The target was ubiquitin-fold modifier 1 from Giardia: MISQTIPVSDELKEAYLAQKRMIQVKIYKGFDPFYTYHVFNIPEASSTEKVIRLAARAFEIPQLEAVLINSTGDAIVPCQTILDTCRRFGTTLTVAHLKPIIPVVENYEVQAA

The starting antibody Fv had a heavy chain (HC) and a light chain (LC), each numbered sequentially: VH: QVQLQESGPGLVKPSETLSLTCTVSGFSVINSGIHWVRQAPGKGLEWLGVIFYGANAYYNTPFTSRLTISVDTSKNQFSLKLSSVTAADTAVYYCARQLPAGIDHWGQGTLVTVSS VL: EIVLTQSPDFQSVTPKEKVTITCRASQSVSDNLHWYQQKPDQSPKLLIKHVSELASGIPSRFSGSGSGTDFTLTINSLEAEDAATYYCQQSSSNPLTFGQGTKLEIK

A model of the two together, with the target as the first chain:
Amino acid sequence: MISQTIPVSDELKEAYLAQKRMIQVKIYKGFDPFYTYHVFNIPEASSTEKVIRLAARAFEIPQLEAVLINSTGDAIVPCQTILDTCRRFGTTLTVAHLKPIIPVVENYEVQAA
Amino acid sequence: QVQLQESGPGLVKPSETLSLTCTVSGFSVINSGIHWVRQAPGKGLEWLGVIFYGANAYYNTPFTSRLTISVDTSKNQFSLKLSSVTAADTAVYYCARQLPAGIDHWGQGTLVTVSS
Amino acid sequence: EIVLTQSPDFQSVTPKEKVTITCRASQSVSDNLHWYQQKPDQSPKLLIKHVSELASGIPSRFSGSGSGTDFTLTINSLEAEDAATYYCQQSSSNPLTFGQGTKLEIK
């Protein structure tokens, strides 16, 4: 019984090392007067969607309705990996609840104080 | 350029309702929070409340019975109404925008004097 | 509600000197503590968010430190334009509250 070392390509070595490298990402809850945030230490090869879902869980946002937003509050399209997303937008990100436009409703004689 | 401009009457009689408007430009009201903060002459800053489009307003506790904050997105306007005013409500009133980066832009403020 | 107490209320300072202003919270605010500058007859301006993050366009002579209940704003080399009132503000819980202010004057 012989254990053999199999050569790996530079691409496979880099993929393996990227799995082990961690990135620290600070994520604010969007549209929150309390500036709630959470710091995530995660593998840099993680998908950005996974990171958005983690932040959504921490902020009690429905995961399918959570989006990244920019400094002016507009939704942005993330890169596939969190590393590439942070390279483009920085390591401080914001995740917000994507909410529908609330229609103006008239008072339907709801009990008043 | 982000701009906020407070407007309203400079003088309000005691027991009446103070009404102010914050007209905004240079950003989307749908993605913004607007705070109202006041400053009595020679005094510090007092937070009144905030409204985010698509969310409930938050009010400072002593004001919950007298204060209403609202938004009209068709006019890019935020409104403040404070009922039953007294001389203690005399102040400069500010509106200020909150983004993920913080409360980063303030209007110039408008002085409201409560006097008979 | 969380009360923020600043010290000192007033300070007269010579240009180029180091200035420190403290802010103490009545209960922990974690790092949800922000600093504003208000020059005479002007609106407040954000200086520092979350204890130590300088706002856009703020000179590097300003810095912030602290955590929990005790926070400090530092101006490492005061300039004449820094004459203003400085406020800390917490965002840890409703209602948001400000400190009473610290007025800096230039000798």

All structures and outcomes were computed rather than measured, with changes in binding judged by how a structure prediction model rated each interface.

In trial 1, the CDR-L1 mutation LC N32Y was predicted to be tolerated, and the starting design remained the current lead. Where asparagine had only grazed the target, tyrosine lay against target Tyr35, Thr36 and Tyr37 and hydrogen-bonded to the Tyr37 backbone. The added contact brought no clear benefit.

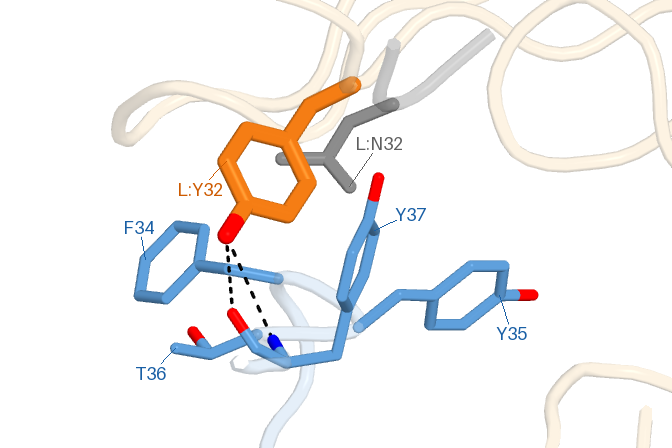
LC N32Y, with the old side chain gray, the new one orange, and target Phe34 through Tyr37 blue. Throughout, dashed lines are the polar contacts of just the one model drawn; the discussion ignores those that don't recur across predictions.

Trial 2 paired LC S91M and LC L96A in CDR-L3 and scored level with the current lead, which was kept. Methionine reached target Pro33 but gave up serine's hydrogen bond to the target Phe34 backbone, while LC position 96 stayed peripheral. The pose shifted, and gains and losses apparently balanced.

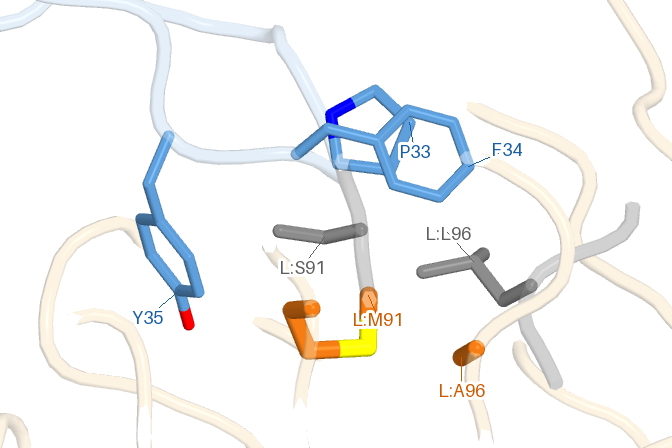
LC S91M and L96A beside target Pro33, Phe34 and Tyr35.

In trial 3, HC G54N in CDR-H2 together with LC N32Y was predicted to be advantageous, and both were carried forward. Asparagine met target Phe31 and Ile101, which glycine had not reached, and tyrosine repeated its earlier contacts. Since LC N32Y alone had been neutral, the gain probably came from HC Asn54, alone or in cooperation with the tyrosine.

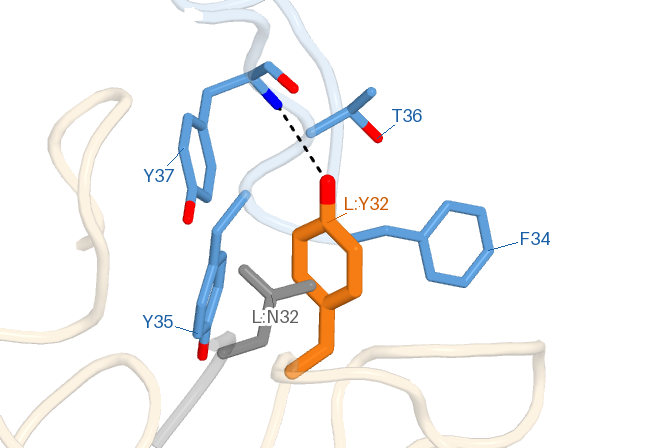
LC N32Y with target Phe34, Tyr35, Thr36 and Tyr37.

LC D31I and LC S91V, combined in trial 4, scored below the current lead. Both new side chains still touched the target, but the hydrogen bonds from LC Asp31 to target Tyr37 and from LC Ser91 to the target Phe34 backbone disappeared. Nonpolar contact seemed a poor substitute at one or both sites.

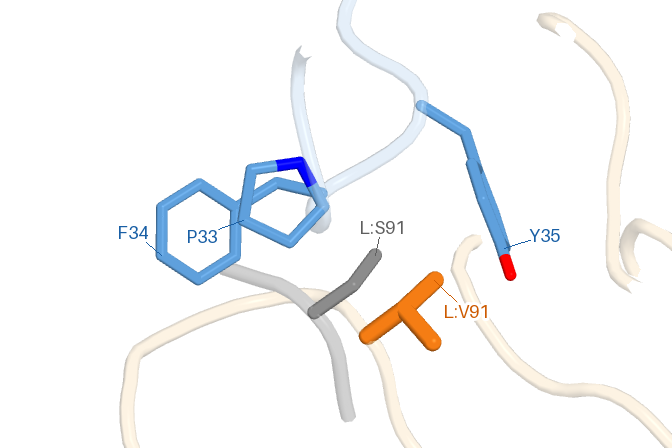
LC S91V near target Pro33, Phe34 and Tyr35.

Trial 5 introduced HC A101I in CDR-H3, which was predicted to be damaging. Alanine had rested against target Tyr28, whereas isoleucine only brushed target Thr92 in a shifted pose. Neighbouring HC Pro100 also left that tyrosine, suggesting that the branched side chain displaced the loop.

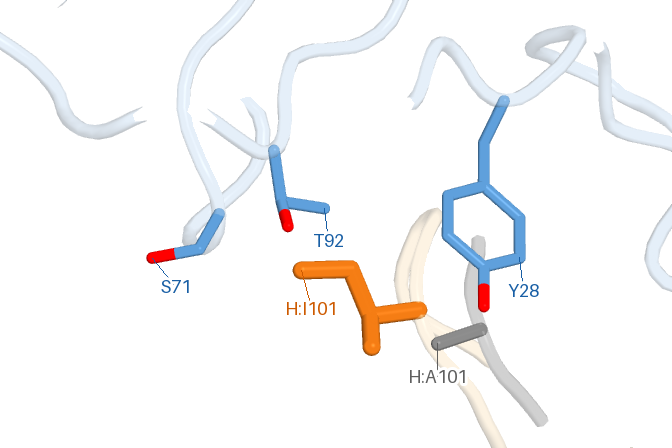
HC A101I with target Tyr28, Ser71 and Thr92.

Trial 6 combined HC V29G in CDR-H1 with HC P100W in CDR-H3; the variant scored above the current lead and replaced it. Tryptophan kept proline's contact with target Tyr28, exchanged Thr94 for Ser71, Thr92 and Leu93, and hydrogen-bonded to the Ser71 backbone. Glycine made little contact, but adjacent HC Ile30 gained a backbone-to-backbone hydrogen bond with target Gly73. The larger ring, a more flexible CDR-H1, or both could have helped.

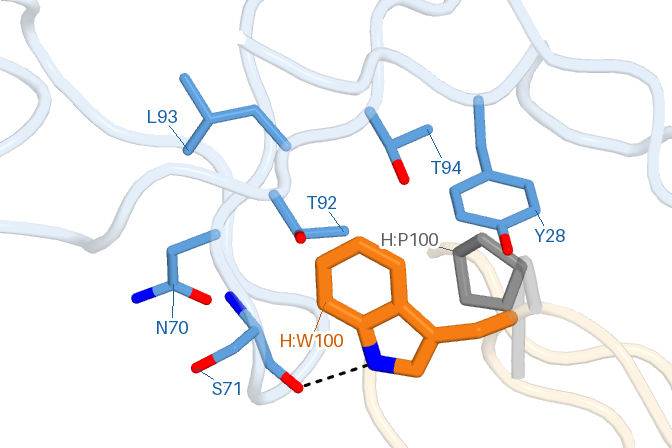
HC P100W among target Tyr28, Ser71, Thr92, Leu93 and Thr94.

LC N94R in CDR-L3 was predicted to be tolerated in trial 7 and was not adopted. Arginine lay against target Phe34, as asparagine had. The pose moved and several HC contacts were exchanged, with no evident net effect.

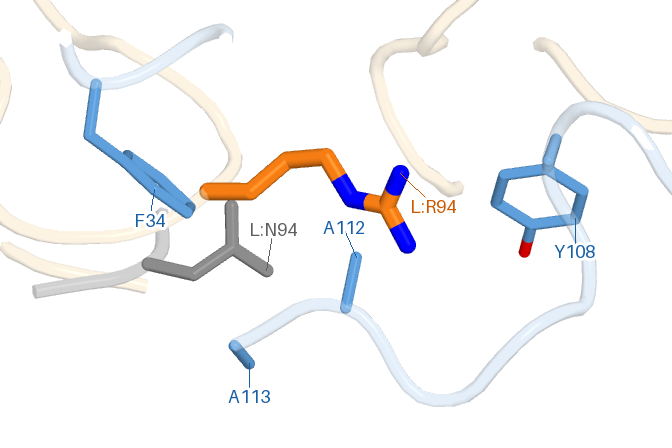
LC N94R with target Phe34, Tyr108, Ala112 and Ala113.

In trial 8, HC A101F scored below the current lead. Phenylalanine retained alanine's contact with target Tyr35 but lost Tyr28, and HC Trp100 lost target Thr92. New hydrogen bonds from the loop to target Tyr35 evidently did not compensate. Together with the isoleucine result, this suggested limited room at HC position 101.

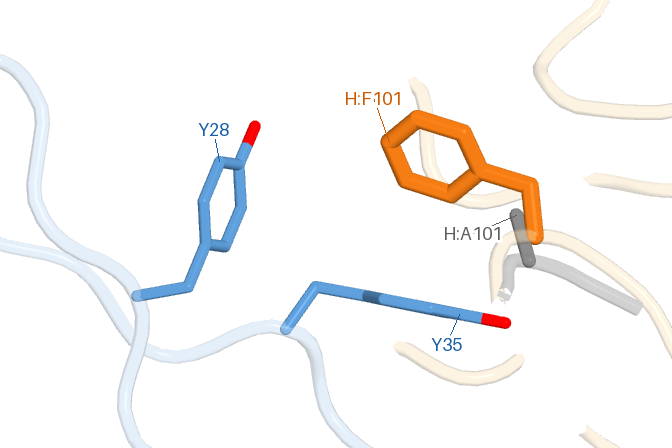
HC A101F near target Tyr28 and Tyr35, with the old binder overlaid on the new pose.

Trial 9, HC L99D with LC Y32F, was predicted to be severely damaging. The binder could not be placed reliably, so only the former contacts offered clues. HC Leu99 had touched target Thr72, where a charge might be costly to bury. LC Tyr32 had hydrogen-bonded to the target Tyr37 backbone, presumably through the hydroxyl that phenylalanine lacks.

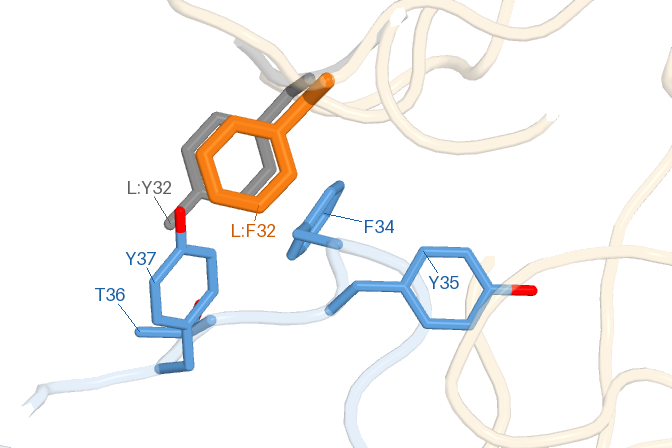
LC Y32F with target Phe34 through Tyr37.

The CDR-H2 mutations HC I51P and HC Y58G scored far below the current lead in trial 10. No dependable binding arrangement emerged. HC Ile51 had made no consistent target contact, but proline could have distorted the backbone there, while glycine removed the ring that had rested on target Pro33.

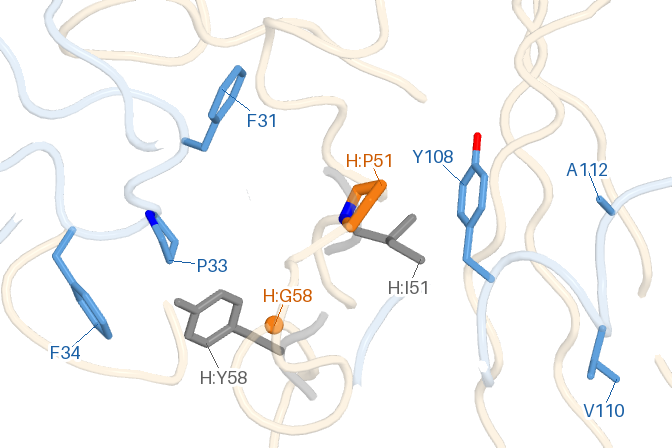
HC I51P and Y58G with target residues including Phe31, Pro33 and Phe34.

In trial 11, HC W100H was predicted to be advantageous and joined the current lead. Histidine kept target Tyr28, Ser71 and Thr92, giving up Leu93 and the hydrogen bond to Ser71. As the pose shifted, HC Phe27 reached target Gly73, HC Ile30 reached target Ile69, and the HC Asn31 backbone hydrogen-bonded to target Tyr35. The smaller ring may have let CDR-H1 settle closer.

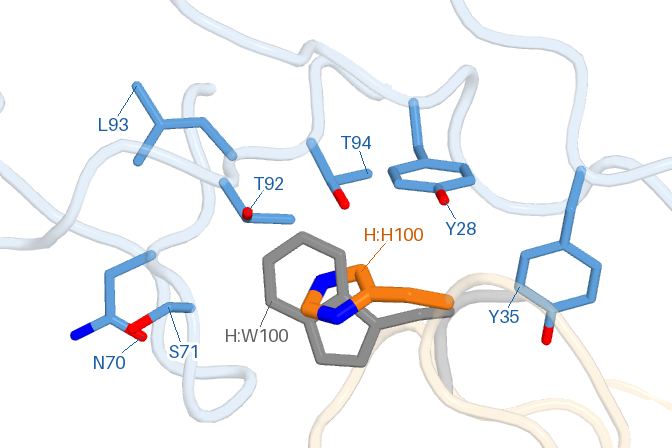
HC W100H among target Tyr28, Tyr35, Ser71, Thr92 and Leu93.

Trial 12 paired HC N31T with LC S91D and scored below the current lead. Threonine added contact with target Gly30 and Phe31, but the position's hydrogen bonds to target Tyr35 and Thr94 were lost. That loss was a plausible cause, although the new charge at LC position 91, still only skimming target Phe34, could also have contributed.

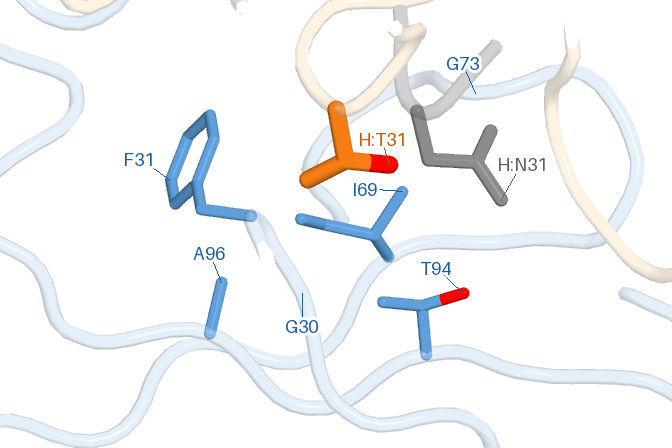
HC N31T near target Gly30, Phe31, Ile69 and Thr94.

Together, HC F27M and LC Y32I were predicted to be strongly damaging in trial 13. Methionine lost phenylalanine's contacts with target Gly73 and Asp74, and isoleucine lost tyrosine's hold on target Thr36 and Tyr37. The pose shifted and HC Asn31 lost contacts too, suggesting that one or both rings had helped position the antibody.

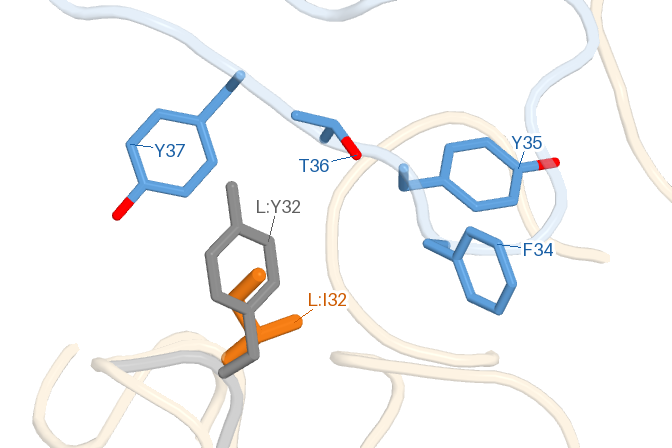
LC Y32I beside target Phe34 through Tyr37.

In trial 14, HC Q98F with LC Y32R scored far below the current lead. Phenylalanine still touched target Tyr35, but without the hydrogen bond made by glutamine's backbone. Arginine bonded to the target backbone at Tyr35 instead of Tyr37 and lost Thr36. The altered pose also cost CDR-H1 contacts, which may explain the size of the decline.

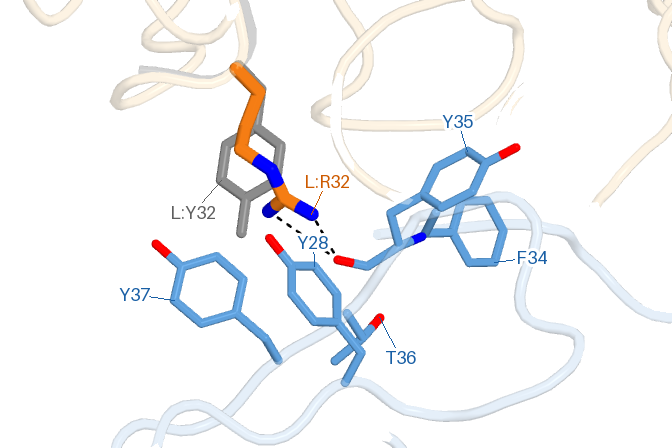
LC Y32R near target Tyr28 and Phe34 through Tyr37, with the old binder overlaid on the new pose.

Trial 15 combined HC Q98Y and HC H100A, a pair predicted to be highly damaging. Tyrosine gained a hydrogen bond to the target Asp32 backbone but lost the one to Tyr35. Alanine retained target Tyr28 without reaching Ser71 or Thr92. HC Asn31 again lost its bond to target Tyr35, so the disturbance extended beyond CDR-H3.

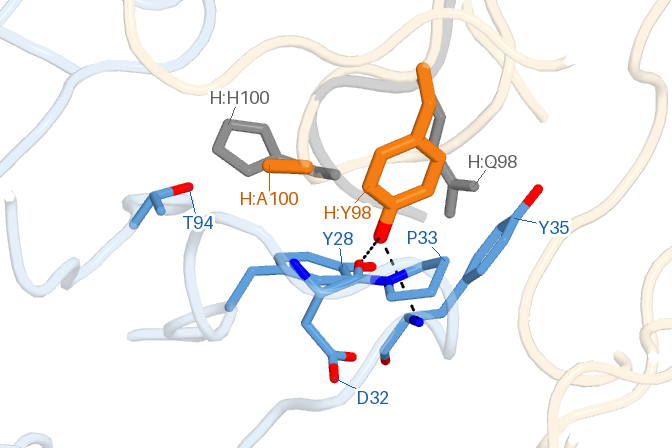
HC Q98Y and H100A near target Tyr28, Asp32 and Tyr35, with the old binder overlaid on the new pose.

Trial 16 returned to LC N94R, which scored about even with the current lead and was left out. Either side chain rested on target Phe34, and the added charge offered no apparent advantage.

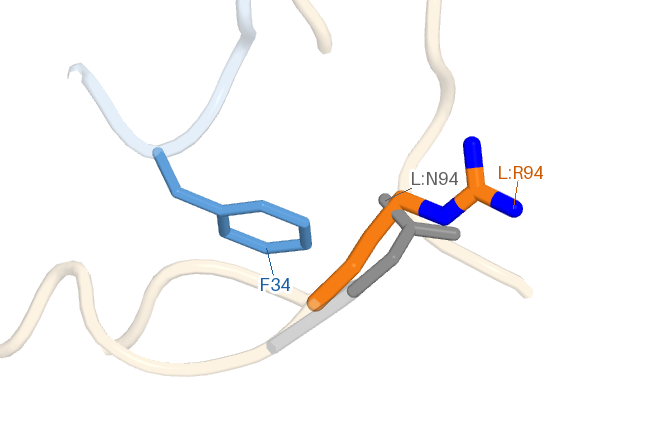
LC N94R beside target Phe34.

The best design came from trial 11. It carried HC V29G, HC G54N, HC P100H and LC N32Y, scored far above the start, and had a confidently predicted interface.

Its sequence was: VH: QVQLQESGPGLVKPSETLSLTCTVSGFSGINSGIHWVRQAPGKGLEWLGVIFYNANAYYNTPFTSRLTISVDTSKNQFSLKLSSVTAADTAVYYCARQLHAGIDHWGQGTLVTVSS VL: EIVLTQSPDFQSVTPKEKVTITCRASQSVSDYLHWYQQKPDQSPKLLIKHVSELASGIPSRFSGSGSGTDFTLTINSLEAEDAATYYCQQSSSNPLTFGQGTKLEIK

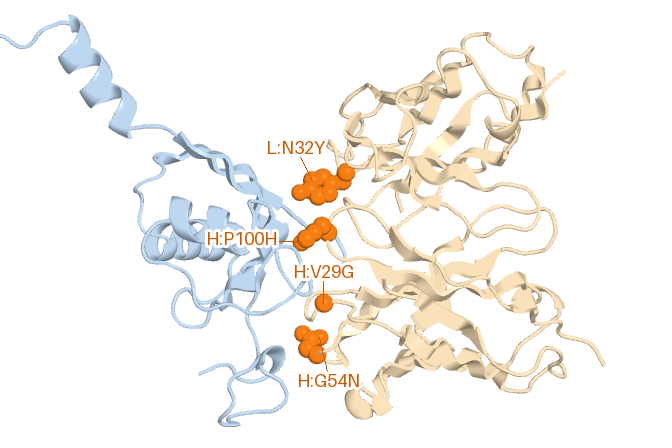
The final complex, with the target pale blue, the binder pale orange, and side chains differing from the start as orange spheres.

Overall, the predictions favored a binder that engaged both the target's aromatic stretch from Tyr28 to Tyr37 and the surface formed by Ile69 through Ala75, Thr92 and Thr94. On the aromatic stretch, HC Phe52 and Tyr58 covered target Pro33, and asparagine at HC 54 reached target Phe31. LC Asp31 and Tyr32 supplied hydrogen bonds to target Tyr37, while LC Glu53 formed a salt bridge with nearby target Lys26.

The favored bridge between these surfaces was a compact ring at HC 100, best filled by histidine among the residues tried, next to a small alanine at HC 101. In CDR-H1, the preferred design had aromatic HC Phe27, flexible Gly29, hydrophobic Ile30 and hydrogen-bonding Asn31.

The predictions most directly disfavored bulk at HC 101. Paired mutations, whose separate effects remained unresolved, also argued against removing the rings at HC 27, 58 and 100, replacing LC Tyr32, or trading hydrogen bonds for nonpolar contact. The same caution applied to an aromatic at HC 98, an acid at HC 99 and proline at HC 51.